# Questions at an Antibody Interface: Binding an ArsR-Family Regulator

How does an antibody grip a surface that is greasy in one place and acidic in the next? The target is an ArsR family transcriptional regulator from Halobacteria. The site considered here has a helical face with apolar I47 and V48, aromatic Y51 and H52, and acidic E49 and D60. Beside it lie W66 and N71 on strands, and loops carrying D34, P68, Q69 and T70. A binder must cover the apolar and aromatic patches while giving the acids suitable partners.

The binder is an antibody Fv. H: marks its heavy chain and L: its light chain, each numbered sequentially; residues without a prefix belong to the target. All structures here are computed, and every effect on binding is a computational call, drawn from how a structure prediction model scored the interface, not a measurement.

Target sequence: MADIQDDVFDALSNEQRRQLLFTLVEYEESIDIDSPPDGFDGGQGAIVERYHVHLPKLADYGFIEWDPQTNVVEEGPRFETIRSVLRLLLENRETLPATLA

Starting binder, the first parent sequence: VH: QVQLVQSGGGVVQPRRSLRLSCAASGFTFSDAVMHWVRQAPGKGLEWVAVIPSSGNSKYYADSVKGRFTVSRDNSKNTLYLQMNSLRAEDTSVYYCAREELRRLSSGRVVFYFDTWGQGTLVTVSS VL: QPVLTQPPSASGSPGQRVTISCSGSSSSRGIYFLNWYQQLPGTAPKLLIYSYSNRASGVPDRFSGSKSGTSASLAISGLQSEDEAVYYCAALDASSNGLWVFGGGTKLTVL

Predicted starting complex, target first:
């Protein structure tokens, strides 16, 4: 439990990580990260960062489970910790800066 | 042909600085993800730094964080490593490497270092 | 505890088959995109195998790679004197913020 708030804010400090986490909150299914939903940046640099930094960081925090053999991403064992924050942000999207959601 | 040509090594005293260069040819450098990897004499390979093509998300090994800065000049097709506050344990051959992204027929994305520079020796000695 | 563990040495006679292992740490959350590199004496590393079992361009068929659980193997059949080198496995490690890690290397001696 110690440092879990720091983990949540670090997870939310990057646009790609926010997009992935919001997608998981809105979907009740896993994500094939090789062919993600619309809105994910398809540029080579963004893809490299996603695989090398963002997926591993979120998996290390326990917010996602990432199966590198299938590239399926789903909610991790600590996802409930961050879920309420994500829902709060989504429910208040129209009063927040556009770059947060 | 894809090629990485390194320069800038040498002997330096502790706490001094040195800048390494890695000149690229035969590919679109501005699209490439570039790395530095080092090897201390008689030891194995150690990953040092990455600079993605998007420019601003640089990452470093803990052993060099705060002392080394990776950068690139896309107009010169050149990758740099600025090494400050050098220590004896930084003595190594430094390699630049290009990371290749490939999408397999299954749709799976995979990564590897497909091209390496020839290596540049940095010796930190008093 | 290293993230990727290789035996420090291996040896074989010309014509033999040698296998080099690369084991992931049980404490790691995941090892991804495991590759093999060959480093001949005095040279830069060279890609041999990517994603466990795919040979890089120009690599002879006698080099092959395989996966078993969290472990990988590089096999060299028909061993030749020019195969004398240090062999490294490398992978992305989720526990290190998705950064590349190298095994310690295996020095192959051709007897």
């Amino acid at each position: 439990m110690a440092d879990i708030q720091d983990d949540v804010f670090d997870a939310l400090s990057n646009e790609q990580r926010r997009q992935l986490l919001f997608t998981l909150v809105e979907y009740e299914e896993s994500i094939d990260i090789d062919s993600p939903p619309d809105g994910f940046d398809g540029g080579q640099g963004a893809i490299v960062e996603r695989y090398h930094v963002h997926l591993p960081k979120l998996a290390d925090y326990g917010f996602i489970e990432w199966d590198p053999q299938t590239n399926v991403v789903e909610e991790g064992p600590r996802f409930e910790t961050i879920r309420s924050v994500l829902r709060l942000l989504l429910e208040n999207r129209e009063t927040l800066p556009a770059t947060l959601a | 042909q894809v090629q990485l040509v390194q320069s800038g090594g040498g002997v330096v005293q502790p706490r001094r600085s040195l800048r390494l260069s890695c000149a690229a040819s035969g590919f679109t450098f501005s699209d490439a993800v570039m790395h530095w990897v080092r090897q201390a004499p008689g030891k194995g390979l150690e990953w040092v730094a990455v600079i993605p093509s998007s420019g601003n998300s640089k990452y470093y090994a803990d052993s060099v964080k705060g002392r080394f800065t990776v950068s690139r000049d896309n107009s010169k097709n050149t990758l740099y490593l600025q090494m400050n506050s050098l220590r004896a344990e930084d003595t190594s051959v430094y390699y630049c490497a290009r990371e290749e992204l490939r999408r397999l027929s299954s749709g799976r994305v995979v990564f590897y270092f497909d091209t390496w520079g020839q290596g540049t020796l940095v010796t930190v000695s008093s | 505890q290293p993230v990727l563990t290789q035996p420090p040495s291996a040896s074989g006679s010309p014509g033999q088959r040698v296998t080099i292992s690369c084991s992931g740490s049980s404490s790691s959350r995941g090892i991804y995109f495991l590759n093999w590199y060959q480093q001949l004496p005095g040279t830069a590393p060279k890609l041999l195998i990517y994603s466990y079992s795919n040979r890089a361009s120009g690599v002879p068929d006698r080099f092959s790679g395989s996966k078993s659980g969290t472990s990988a193997s590089l096999a060299i059949s028909g061993l030749q004197s020019e195969d004398e080198a240090v062999y490294y496995c490398a992978a992305l490690d989720a526990s290190s913020n998705g950064l590349w890690v190298f095994g310690g290397g295996t020095k192959l001696t051709v007897l």

## 1. H:R108N

H:R108 sits in CDR-H3. In the starting model the binder has no reliable placement, so no contact can be assigned to this arginine. The mutation swaps a long, positive side chain for a short, neutral one. How does the variant bind compared with the parent sequence?

Prediction: it binds about as well as the parent, which stays in place. N108 has no dependable placement either, so the contacts cannot tell us why losing the charge costs nothing here.

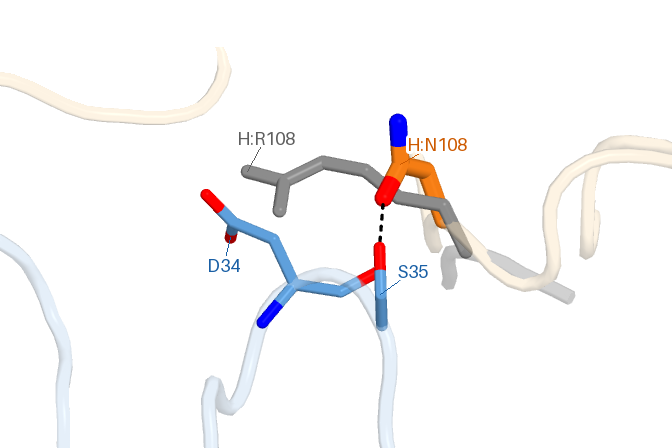
Close-up of H:R108N, with the old side chain gray, the new one orange and target residues D34 and S35 blue; the old binder is laid onto the new pose. The close-ups each come from a single predicted structure, whose polar contacts are dashed; the text follows the consensus of the predictions, so the two can differ.

## 2. H:S57G

H:S57 is in CDR-H2, again without a trustworthy contact in the parent. Glycine removes its small hydroxyl side chain. Is this a neutral change as far as binding goes?

Prediction: yes, roughly neutral, and the parent sequence is kept. G57 comes only marginally close to V53. With no side chain, glycine has little to offer there, which may be why nothing is gained.

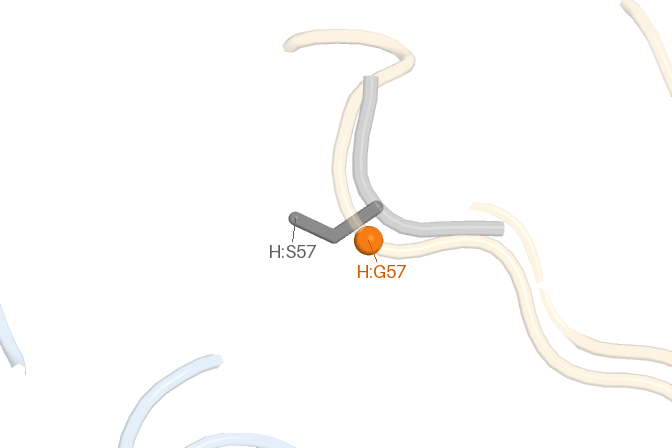
Close-up of H:S57G, the old binder laid onto the new pose, with no target residue close enough to be drawn.

## 3. L:L92V

L:L92 lies in CDR-L3, and its partners in the parent are unresolved. Valine keeps the apolar character but is shorter. True or false: relative to the parent sequence, this mutation would favor binding?

Prediction: false; binding would be about unchanged, and the parent remains. V92 does pack against H52 in the new model. A visible contact, then, need not bring a predicted gain.

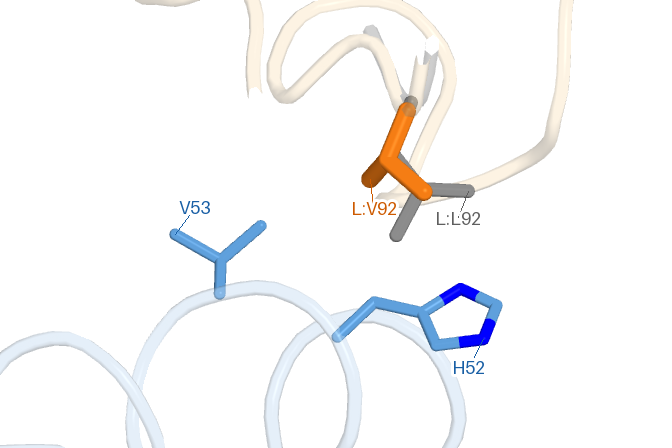
Close-up of L:L92V, the old binder laid onto the new pose, with target residues H52 and V53.

## 4. H:S53R

H:S53, in CDR-H2, has no assignable contact in the parent. Arginine brings length and positive charge to a binder facing several acids. What is the expected outcome?

Prediction: probably little change in binding, so the parent sequence stands. R53 finds no reliable position, and no partner for its charge can be named.

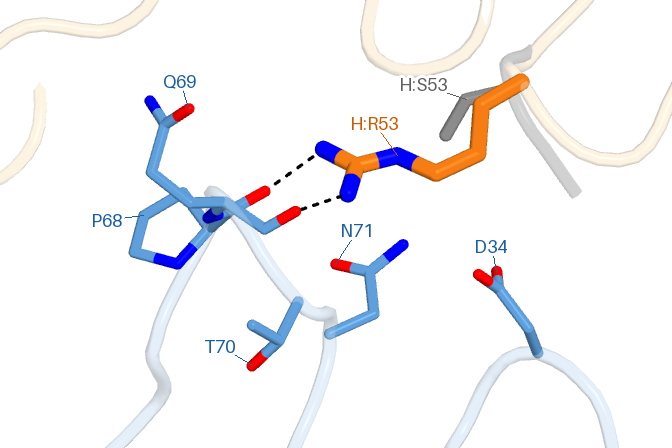
Close-up of H:S53R, the old binder laid onto the new pose, with target residues D34, P68, Q69, T70 and N71.

## 5. H:D31T

H:D31 is in CDR-H1, and the parent model shows no dependable contact for it. Threonine removes the negative charge. How does this variant compare with the parent sequence?

Prediction: it binds much as the parent does, and the parent is retained. T31 is no better placed than D31 was, so the contacts leave the result unexplained.

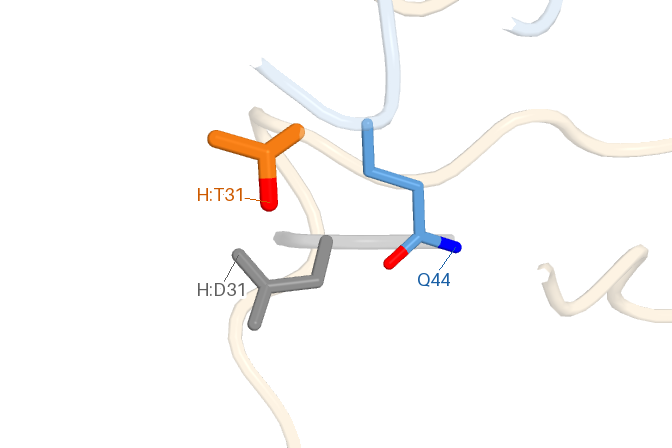
Close-up of H:D31T, with target residue Q44.

## 6. L:L92E

Back to L:L92 in CDR-L3, whose contacts in the parent are still unresolved. This time an acid replaces the apolar leucine. Is the mutation neutral?

Prediction: yes, approximately neutral; the parent sequence does not change. E92 has no settled contact. Valine and glutamate differ greatly, yet neither shifts the prediction from this parent.

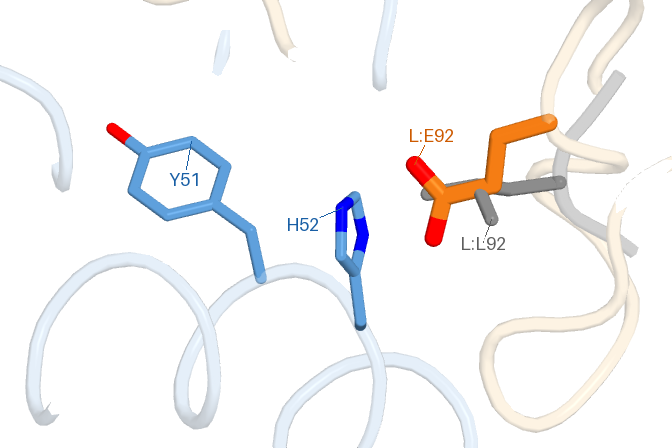
Close-up of L:L92E, with target residues Y51 and H52.

## 7. H:R108W, H:F111D and L:A94I

Three mutations arrive together: two in CDR-H3 and one in CDR-L3. None of the original residues has a reliable contact in the parent. The set trades a positive charge for an aromatic ring, an aromatic ring for an acid, and a small side chain for a larger apolar one. True or false: the trio would favor binding?

Prediction: false; it would disfavor binding, and the parent sequence is kept. None of the new residues is dependably placed. Losing a positive charge and adding a negative one may suit an acidic site poorly, but the trial cannot say which mutation does the harm.

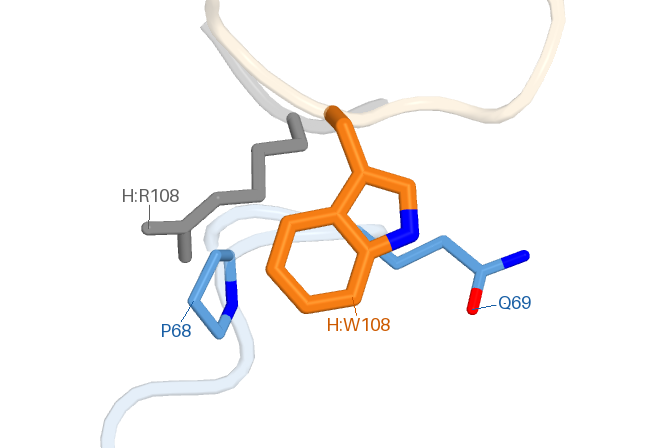
Close-up of H:R108W, the old binder laid onto the new pose, with target residues P68 and Q69.

## 8. L:A94T

L:A94 is in CDR-L3, without a resolved contact in the parent. Threonine is slightly larger and adds a hydroxyl group. What should we expect?

Prediction: probably improved binding, so this variant becomes the parent sequence. T94 now packs against W66. The likely reason is size: threonine offers the tryptophan more surface than alanine can.

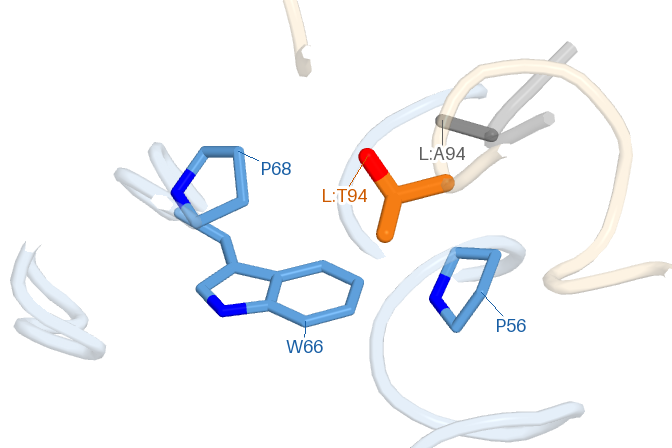
Close-up of L:A94T, with target residues P56, W66 and P68.

## 9. L:W100Q

In the new parent, L:W100 of CDR-L3 packs against H52. Glutamine replaces its broad aromatic ring with a polar amide. How does the variant bind?

Prediction: it binds far more weakly than the parent sequence, which is retained. Q100 has no reliable placement. Glutamine probably cannot replace the aromatic surface that tryptophan lays on H52.

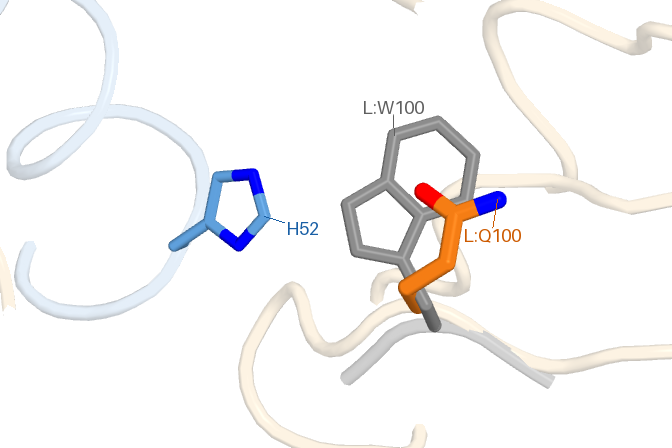
Close-up of L:W100Q, the variant laid onto the earlier design's pose, with target residue H52.

## 10. H:F111W

H:F111, in CDR-H3, packs against I47, V48 and Y51. Tryptophan is also aromatic, but bulkier. Is that a neutral exchange?

Prediction: no, it is detrimental, and the parent sequence stays. W111 has no trustworthy contact in the model. The larger ring system may simply not fit the space that phenylalanine fills.

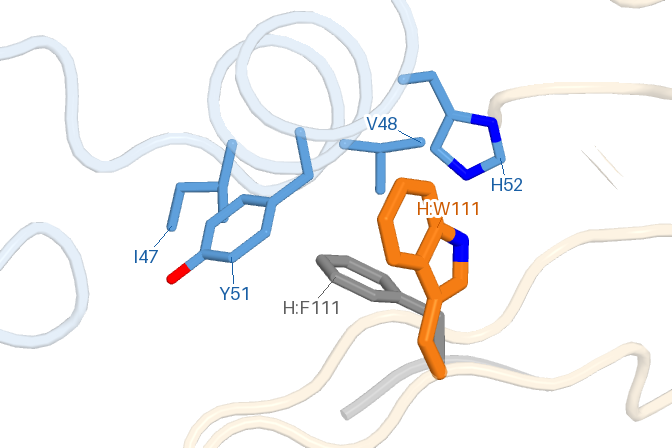
Close-up of H:F111W, the variant laid onto the earlier design's pose, with target residues I47, V48, Y51 and H52.

## 11. L:G30L

L:G30 is in CDR-L1, at the margin of P68. Leucine adds a sizeable apolar side chain. True or false: this favors binding?

Prediction: false; binding would be nearly unaffected, and the parent is kept. L30 still only grazes P68, while L:L92 moves its packing from H52 to Y51. The added bulk apparently finds little target surface to cover.

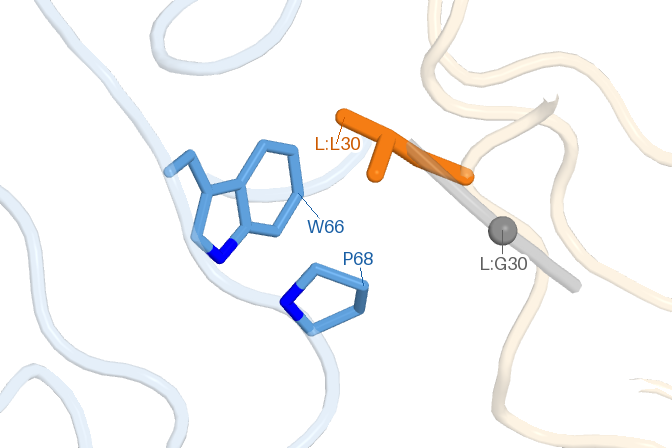
Close-up of L:G30L, with target residues W66 and P68.

## 12. H:V109L

H:V109 in CDR-H3 makes a hydrogen bond to D34 through its backbone. Leucine lengthens the apolar side chain. What is the expected outcome?

Prediction: probably about unchanged binding, so the parent sequence remains. The backbone bond survives and L109 gains packing on Y51, but H:P52 loses its packing on E49. The gain and the loss may offset each other.

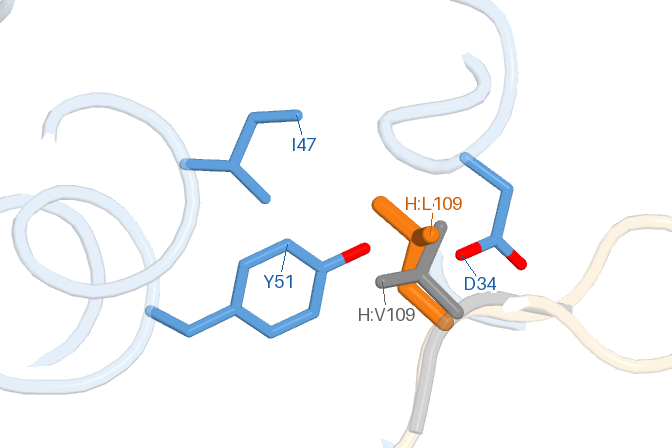
Close-up of H:V109L, with target residues D34, I47 and Y51.

## 13. H:E99L, H:V109I and L:N97L

Three mutations again. In CDR-H3, H:E99 hydrogen-bonds to H52 and packs on it, while H:V109 keeps its backbone bond to D34. In CDR-L3, L:N97 lies at the fringe of H52, P56, K57 and D60. All three replacements are larger or more apolar. How does the combination compare?

Prediction: it binds more tightly than the parent and becomes the new parent sequence. L99 packs on V48 and H52, giving up the hydrogen bond. I109 keeps the backbone bond and packs on D34, I47 and Y51; L97 packs on K57. H:F111 also gains packing on H52. Greater apolar coverage is a plausible reason, though the credit cannot be divided.

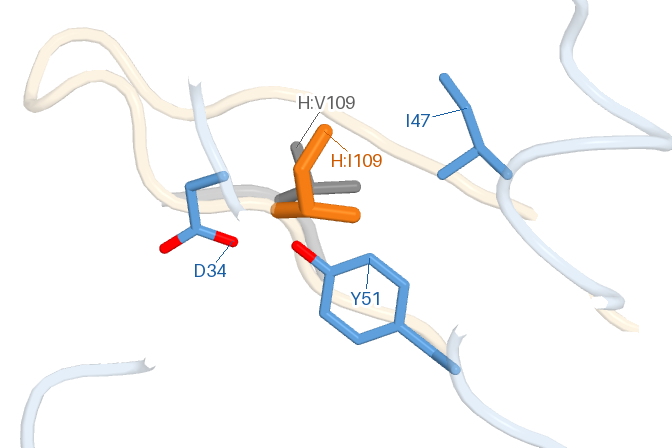
Close-up of H:V109I, with target residues D34, I47 and Y51.

## 14. H:P52S, L:T94S and L:L97N

In this parent, H:P52 of CDR-H2 packs on E49, while in CDR-L3 L:T94 packs on W66 and L:L97 on K57. The mutations make all three positions small or polar. Is the set neutral?

Prediction: no, it is detrimental, and the parent sequence is kept. S52 adds a hydrogen bond to E49 while still packing there. But S94 slips to the edge of P56 and D60, N97 only skims H52, and L:Y32 loses both its hydrogen bond to N71 and its packing there. Lost packing on the light-chain side may outweigh the new bond; the trial does not separate the three.

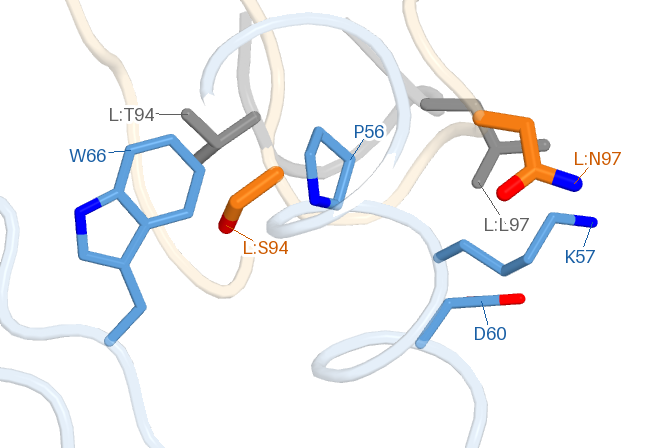
Close-up of L:T94S and L:L97N, with target residues P56, K57, D60 and W66.

## 15. L:L34V

L:L34 belongs to CDR-L1 but has no steady contact with the target. Valine is a little smaller and equally apolar. True or false: such a mutation would favor binding?

Prediction: true, and the variant becomes the parent sequence. V34 does not touch the target steadily either, but L:T94 gains packing on P68. The benefit is perhaps indirect, with a smaller side chain letting nearby loops settle differently.

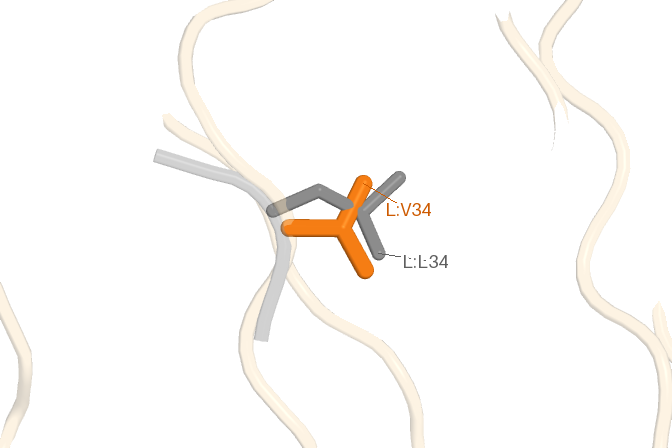
Close-up of L:L34V, with no target residue close enough to be drawn.

## 16. H:E100Y, L:R29T and L:T94L

H:E100, in CDR-H3, hydrogen-bonds to Q44. L:R29, in CDR-L1, packs on A59 and forms a salt bridge with D60. L:T94, in CDR-L3, packs on W66 and P68. All three change at once. What outcome is expected?

Prediction: probably severely diminished binding, so the parent sequence stays. None of the new side chains has a dependable placement. Losing the positive partner for D60 is a likely contributor, but the blame cannot be assigned to one mutation.

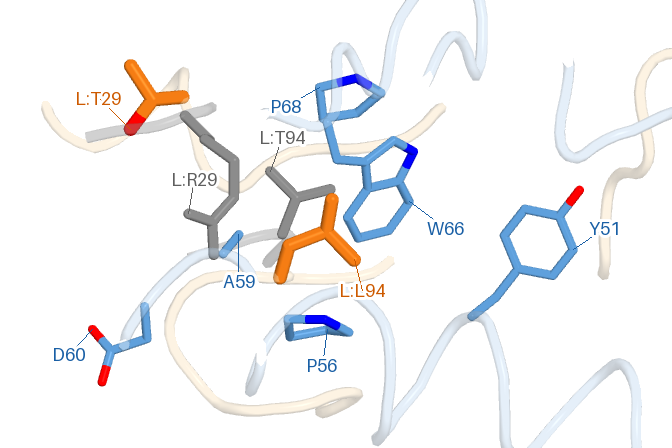
Close-up of L:T94L and L:R29T, with target residues Y51, P56, A59, D60, W66 and P68.

## 17. H:P52L

H:P52, in CDR-H2, packs on E49. Leucine is apolar too, with a longer and more flexible side chain. How does this variant bind?

Prediction: it binds more tightly than the parent sequence and replaces it. L52 still packs on E49, while H:L101 gives up its packing on V48. The listed contacts therefore do not explain the gain; a better fit of the longer side chain is only a possibility.

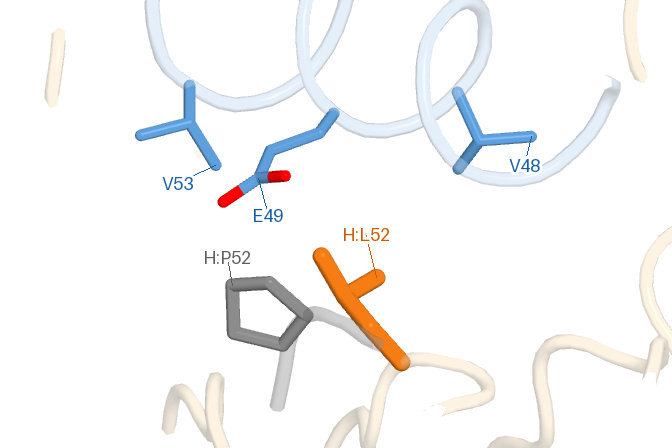
Close-up of H:P52L, with target residues V48, E49 and V53.

## What does this target want from a binder?

The last variant is the overall best, predicted to bind far better than the starting binder, and its modelled interface is well defined.

Final binder: VH: QVQLVQSGGGVVQPRRSLRLSCAASGFTFSDAVMHWVRQAPGKGLEWVAVILSSGNSKYYADSVKGRFTVSRDNSKNTLYLQMNSLRAEDTSVYYCARLELRRLSSGRIVFYFDTWGQGTLVTVSS VL: QPVLTQPPSASGSPGQRVTISCSGSSSSRGIYFVNWYQQLPGTAPKLLIYSYSNRASGVPDRFSGSKSGTSASLAISGLQSEDEAVYYCAALDTSSLGLWVFGGGTKLTVL

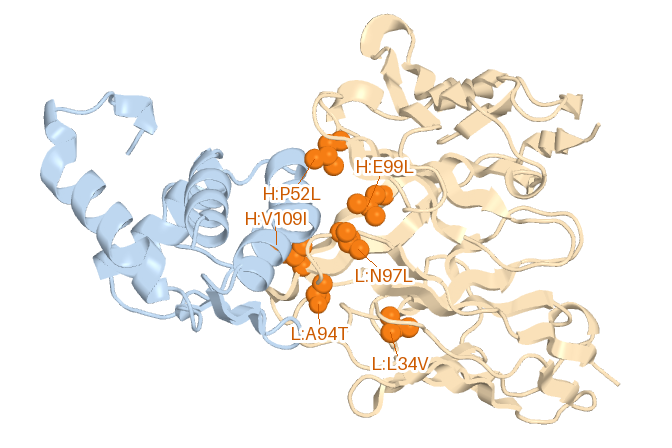
The whole final complex, with the target pale blue, the binder pale orange and the side chains that differ from the start shown as orange spheres.

The predictions favor an apolar and aromatic center. H:F111 covers V48, Y51 and H52, and L:W100 packs on and hydrogen-bonds to H52. Keep phenylalanine at the first, where tryptophan is predicted to be worse, and tryptophan at the second, where glutamine is much worse. Around them, H:L99 and H:I109 add apolar contacts, although their benefit was seen only in combination.

At the edge, threonine suits L:94, where it packs on W66 and P68. It beats alanine directly; isoleucine, serine and leucine appeared only in losing combinations. Leucine is favored over proline at H:52.

The acids call for positive or hydrogen-bonding partners. In the final model L:R29 pairs with D60, H:R108 with D34, and H:S57 hydrogen-bonds to E49. The evidence is limited: L:R29 was changed only within a group, while H:R108N and H:S57G were neutral in the poorly defined starting model. L:Y32, which packs on W66 and hydrogen-bonds to N71, looks worth preserving, though it was never mutated.

What to avoid? The predictions advise against removing the aromatic ring at L:100, enlarging the one at H:111, or stripping several edge contacts at once.